The target is Redoxin from Selenomonas sp. FOBRC6.

Target sequence: MGTYSDQKESDDEAAKRGASADTAGAFAADFTLRDQYGVAHRFSDYRGHSVLLVFWATWCPDCMEELPDIEELYRTYQQTEGDMIILGVNTPNREPETDVDGITAFMEKNNYTFPTLMDEDGRVFDAYQIRTYPTVYFIGSDGRIKNCVKEVIHLEEMKRRMKQP

Starting minibinder sequence: SIREYIRAVREVFKQTDDPEVAKAIRERITEAINAEDNATRRMRRYKLFREANRVIERLEAAQQ

Computed backbone of the complex, before any changes:
Amino acid sequence: MGTYSDQKESDDEAAKRGASADTAGAFAADFTLRDQYGVAHRFSDYRGHSVLLVFWATWCPDCMEELPDIEELYRTYQQTEGDMIILGVNTPNREPETDVDGITAFMEKNNYTFPTLMDEDGRVFDAYQIRTYPTVYFIGSDGRIKNCVKEVIHLEEMKRRMKQP
Amino acid sequence: SIREYIRAVREVFKQTDDPEVAKAIRERITEAINAEDNATRRMRRYKLFREANRVIERLEAAQQ
């Protein structure tokens, strides 16, 4: 039986439990952000498509393990009928993160072509309650959050979660 | 029309061997996406943007 102290957990502890348990089935927050190419992405335009949102940072070691799989997933779906959308999200200038140009150069150097949206004021990060990296949201074609993963997962698991109802 | 535009751009992608031409076209596609208010047309233009990226990558690899 939990005690009253279980209800006073820190923000760090709440983030570790993950937003997926508290947000599954909720509509994902809408936004419009520009990616590293300058393309504006209006998230509500992606209704009708399954969406993977990966929140990451250039300084995050676990992200570096996962991003090659993200790029491979992106290339797979972009060369077919493209019913699945892959989007990264990063917060330029939020210490220790570099600016937009630095993030862009990092992606070019590593051949990461998946769009990464630049959340310059941190509002999308805040709306999605991002506390740890990487954090991956799986969003259904109806715009509802299906799942949120706060640990490194690999390509096969990503594919399974993209296809789940 | 957007259909005529897409067809013309794809013809250039078939014929060019210069990645700088494809990059210039990608830049114009980006501007068209950002100015487009219709969701379906934005998605069609974004598909063309992704085609430009693949062309650029292919052409740059060929220069290695």

All structures and binding effects here are computed predictions, and experiments might show something different.

What happens when the starting binder, the first template, takes the edits R26M, E36M and E57R?

Result: Predicted affinity falls sharply, and the mutant cannot be placed reliably on the target. In the template, Arg26 rests against target Tyr37, Glu36 grazes target Arg42, and Glu57 forms a salt bridge with target Arg75. Arg57 could turn that attraction into repulsion, though its share of the loss is unknown.

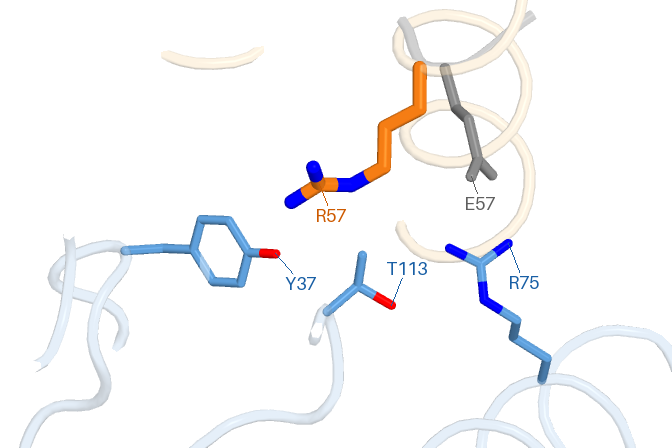
E57R is overlaid on the template's pose near target Tyr37, Arg75 and Thr113, with the old side chain gray, the new one orange and target residues blue. Only one of the repeated predictions is pictured each time, with dashes for its possible hydrogen bonds; some don't hold up in repeat predictions, and the text doesn't count them.

How does a mutant with R26T, I33E and Y46F fare?

Result: It is a far poorer predicted binder, with no dependable pose. Binder Ile33 and Tyr46 both lie against target Val39, and the tyrosine also meets target His41. A charged Glu33 probably suits the nonpolar valine badly, while the shorter Thr26 may not reach target Tyr37.

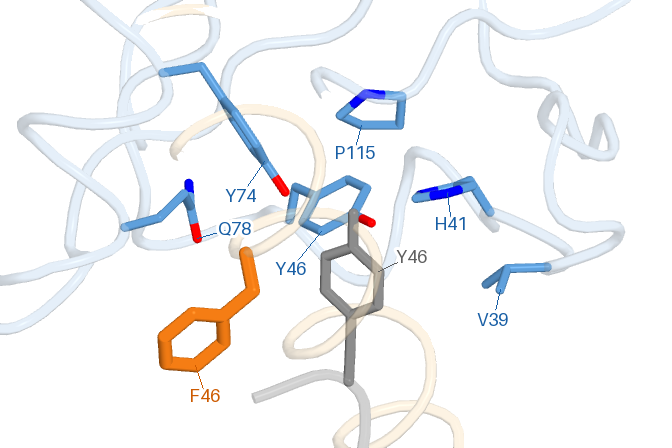
Y46F is overlaid on the template's pose beside target Val39, His41 and Tyr46.

What do N34D, D37V and R42V do together?

Result: They are predicted to destabilize the complex greatly, leaving its arrangement uncertain. Binder Asn34 hydrogen-bonds to the backbone of target Gly38 and Ala40, and binder Asp37 makes a backbone hydrogen bond with target Arg42. The binder's own Arg42 bonds to the backbone of target Ala40 and pairs with target Asp45. Valine cannot replace that arginine's polar contacts, and aspartate lacks asparagine's donor group, so several links may break at once.

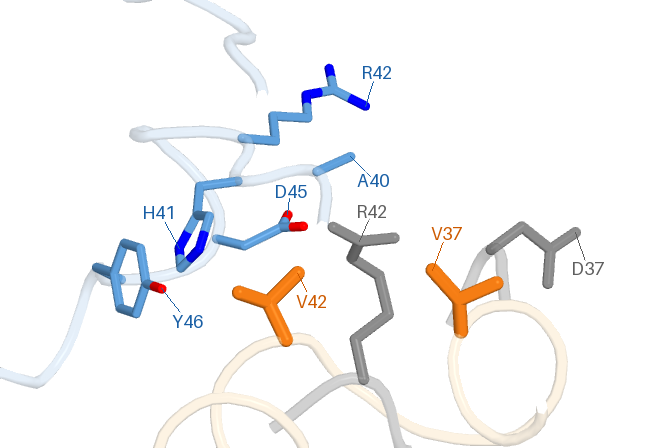
R42V and D37V are shown with target Ala40, Arg42 and Asp45.

What about N34S alone?

Result: The mutant is predicted to bind much worse, and its placement is unreliable. Serine is polar, but probably too short to reach from helix 2 to the backbone of both target Gly38 and Ala40, as the asparagine amide does.

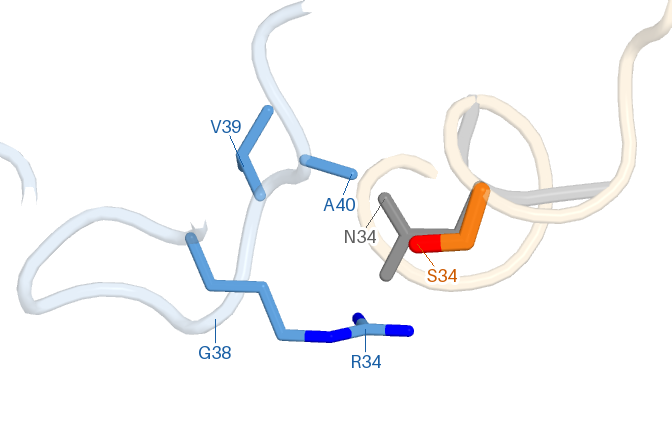
N34S is overlaid on the template's pose beside target Gly38, Val39 and Ala40.

What is the effect of R54P, in helix 3?

Result: Predicted affinity falls steeply. Binder Arg54 hydrogen-bonds to the backbone of target Gln78 and leans on target Gln79, whereas Pro54 makes no consistent contact and the binder shifts. Proline also tends to disrupt helices, so the cause could be backbone distortion as well as lost contacts.

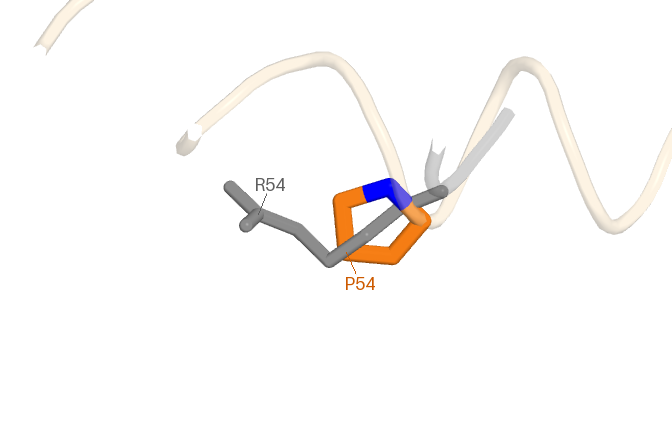
R54P is shown with the template overlaid on the mutant's pose.

How do R26K, D37Y and R54E compare with the template?

Result: This mutant is predicted to bind far worse and has no trustworthy pose. Lys26 keeps a positive charge, Tyr37 adds bulk to the binder's loop, and Glu54 reverses the charge beside target Gln78 and Gln79. Their effects cannot be separated.

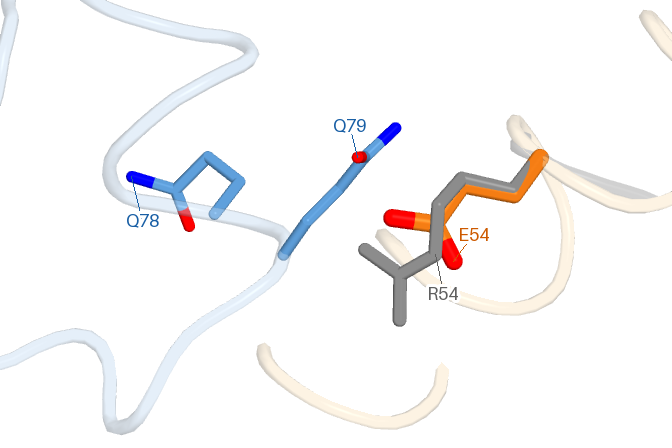
R54E is overlaid on the template's pose near target Gln78 and Gln79.

What follows from E36R, R42A and F49E?

Result: The edits are predicted to destabilize the complex severely, and no clear binding mode emerges. Ala42 cannot keep the salt bridge to target Asp45, and Glu49 puts a charge where a phenyl ring covers target Tyr37 and Val39. Either could be costly, as could placing binder Arg36 near target Arg42.

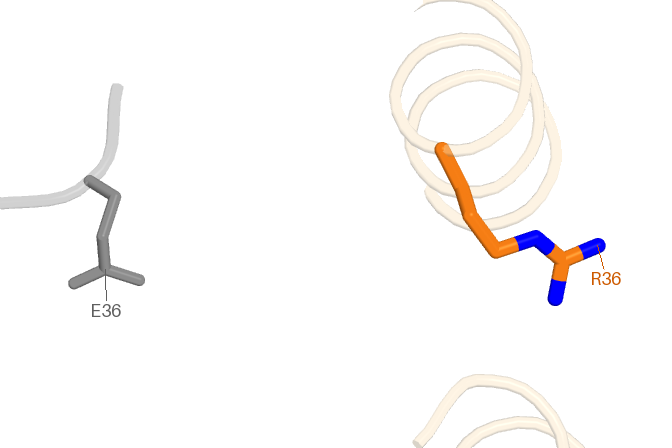
E36R is overlaid on the template's pose.

And if the edits are N34M, F49W and N53L?

Result: The mutant is a much poorer predicted binder, and its position is unresolved. Met34 gives up the amide that bonds to the target backbone, a plausible cause given N34S. The larger Trp49 and nonpolar Leu53 might also disturb the fit around target Tyr37.

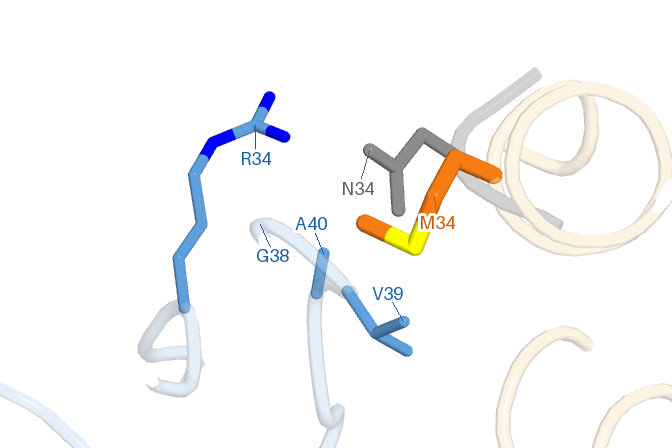
N34M is overlaid on the template's pose near target Gly38, Val39 and Ala40.

What does M43L do in helix 3?

Result: Predicted affinity rises, and this mutant becomes the template. Binder Met43 touches target Tyr46 and His49, while Leu43 keeps only the tyrosine contact. Nearby, binder Asp37 gains a salt bridge with target Arg42. The less flexible leucine may seat this end of the helix more favorably.

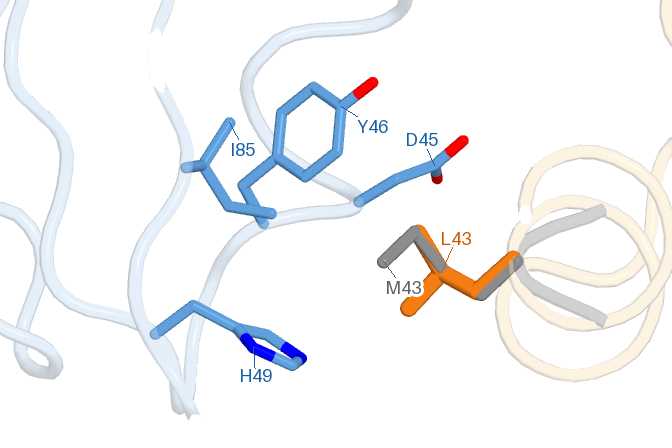
M43L is shown with target Asp45, Tyr46 and His49.

How does this template respond to A39K, R42N and L43M?

Result: The mutant is predicted to bind worse. Asn42 loses the arginine's links to target Ala40 and Asp45, and Met43 undoes the previous edit. These changes apparently outweigh new hydrogen bonds from binder Lys39 and Tyr46 to the backbone of target Arg47 and Ala40, respectively, and from binder Asn53 to target Tyr37.

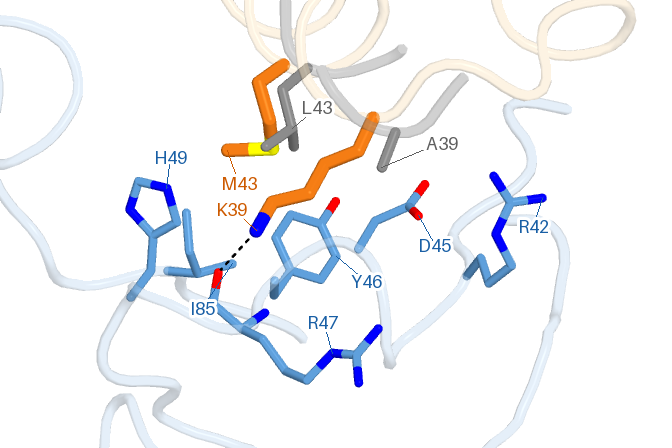
L43M and A39K are shown with target Asp45, Tyr46, Arg47 and His49.

What comes of N34E?

Result: It is predicted to destabilize the complex greatly, with no reliable pose remaining. Glutamate is longer than asparagine, and its charged side chain cannot donate a hydrogen bond. Taken with N34S, this suggests that the backbone at target Gly38 and Ala40 selects for both length and bonding pattern.

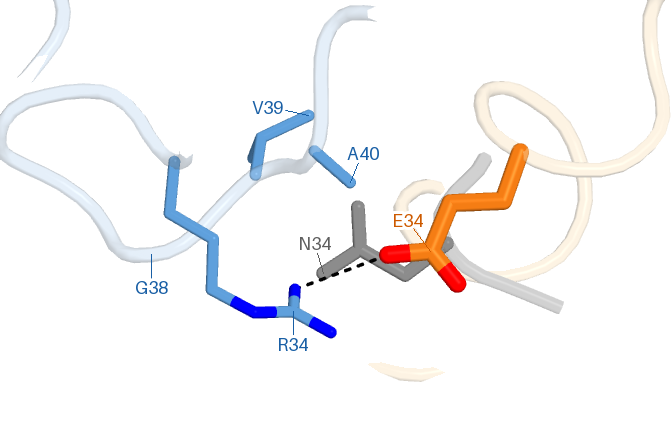
N34E is shown with target Arg34, Gly38 and Ala40.

How does N53D turn out?

Result: Predicted affinity falls. Binder Asn53 sits against target Tyr37, but Asp53 hardly meets it, and the salt bridge from binder Asp37 to target Arg42 disappears. As the two side chains are similar in size, a negative charge beside the aromatic ring is a likely cause.

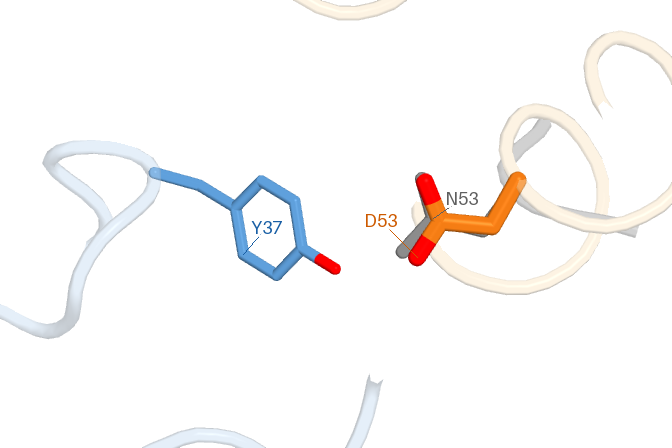
N53D is shown beside target Tyr37.

What happens with A39T, Y46F and N53S?

Result: Predicted affinity is essentially unchanged, so the template stays. Thr39 adds hydrogen bonds to target Arg42 and Asp45, Phe46 keeps the contacts with target Val39 and His41, and Ser53 loses touch with target Tyr37. Gains and losses may cancel.

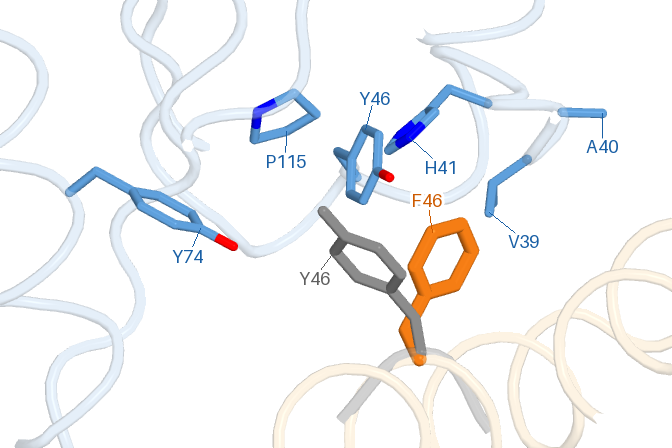
Y46F is shown with target Val39, Ala40 and His41.

What difference does E57Q make?

Result: The mutant is a poorer predicted binder. The salt bridge with target Arg75 is gone, and Gln57 only brushes target Arg75, Gln78 and Thr113. Because glutamine has nearly glutamate's shape, the charge itself seems to matter.

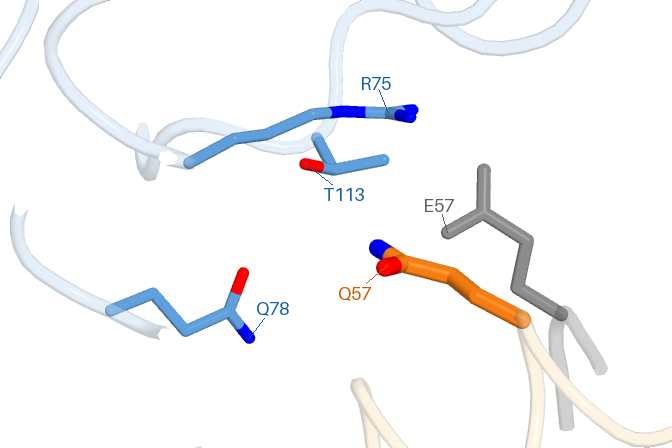
E57Q is shown with target Arg75, Gln78 and Thr113.

Where does Y46I leave the binder?

Result: It is predicted to bind about as well as the template, which is retained. Binder Tyr46 lies against target Val39 and His41, while Ile46 only skims them and target Tyr46. The contacts do not explain why the looser packing costs so little.

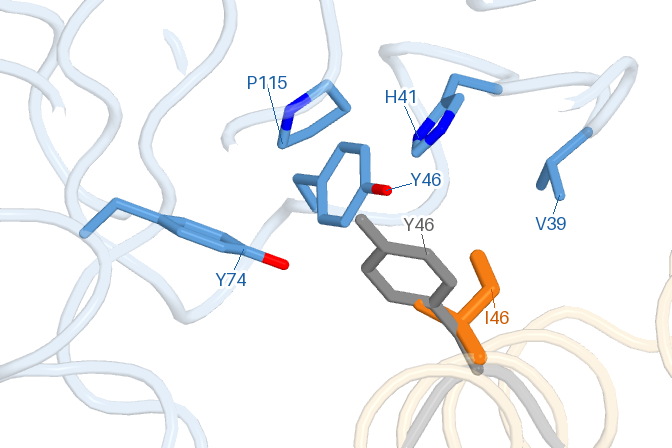
Y46I is shown with target Val39, His41 and Tyr46.

What do F49H, R50Q and N53V bring about in helix 3?

Result: They are predicted to stabilize the complex, and all three are kept. His49 preserves the ring contacts with target Tyr37 and Val39. Where Arg50 rests on target Tyr74, Gln50 hydrogen-bonds to it and touches target Gln78. Val53 still meets target Tyr37 and adds Thr113. Binder Arg54 also gains a hydrogen bond to target Gln78 and lies against target Arg75 despite their like charges. The helix seems to fit better overall, but no single edit can be credited.

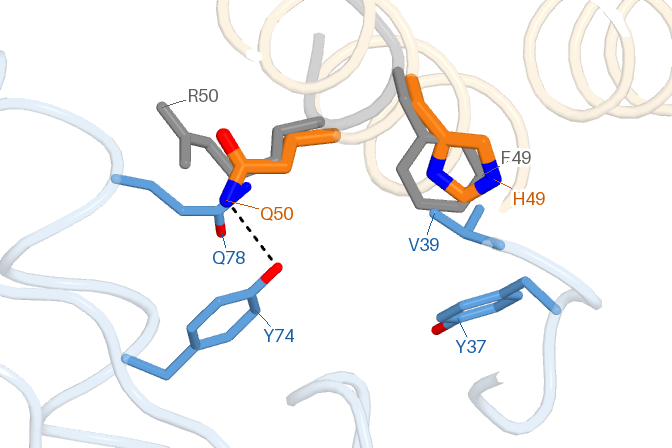
F49H and R50Q are shown with target Tyr37, Val39, Tyr74 and Gln78.

The best design overall carries M43L, F49H, R50Q and N53V, and is predicted to bind better than the start.

Final sequence: SIREYIRAVREVFKQTDDPEVAKAIRERITEAINAEDNATRRLRRYKLHQEAVRVIERLEAAQQ

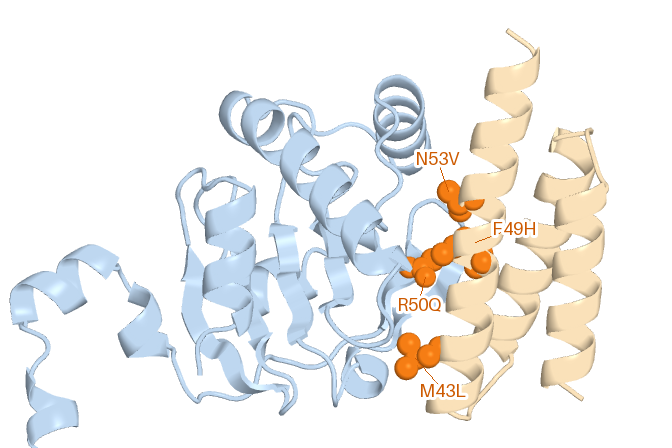
The final complex shows the target in pale blue and the binder in pale orange, with side chains that differ from the start as orange spheres.

What does this target want from a binder?

The predictions most clearly favor asparagine at binder position 34, bonded to the backbone of target Gly38 and Ala40. They also favor leucine over methionine at 43, against target Tyr46, and a negative charge at 57, opposite target Arg75.

Combined edits give less direct support to nonpolar Ile33 on target Val39, binder Arg42 paired with target Asp45, a ring at 49 and valine at 53 around target Tyr37, and Gln50 bonded to target Tyr74. Binder position 46 is more forgiving, accepting isoleucine and, in combination, phenylalanine.

The predictions argue against replacing Asn34, neutralizing Glu57, or putting aspartate at 53 or proline at 54. More tentatively, they disfavor acidic side chains at 33 and 49, which face the target's Tyr37 and Val39 patch.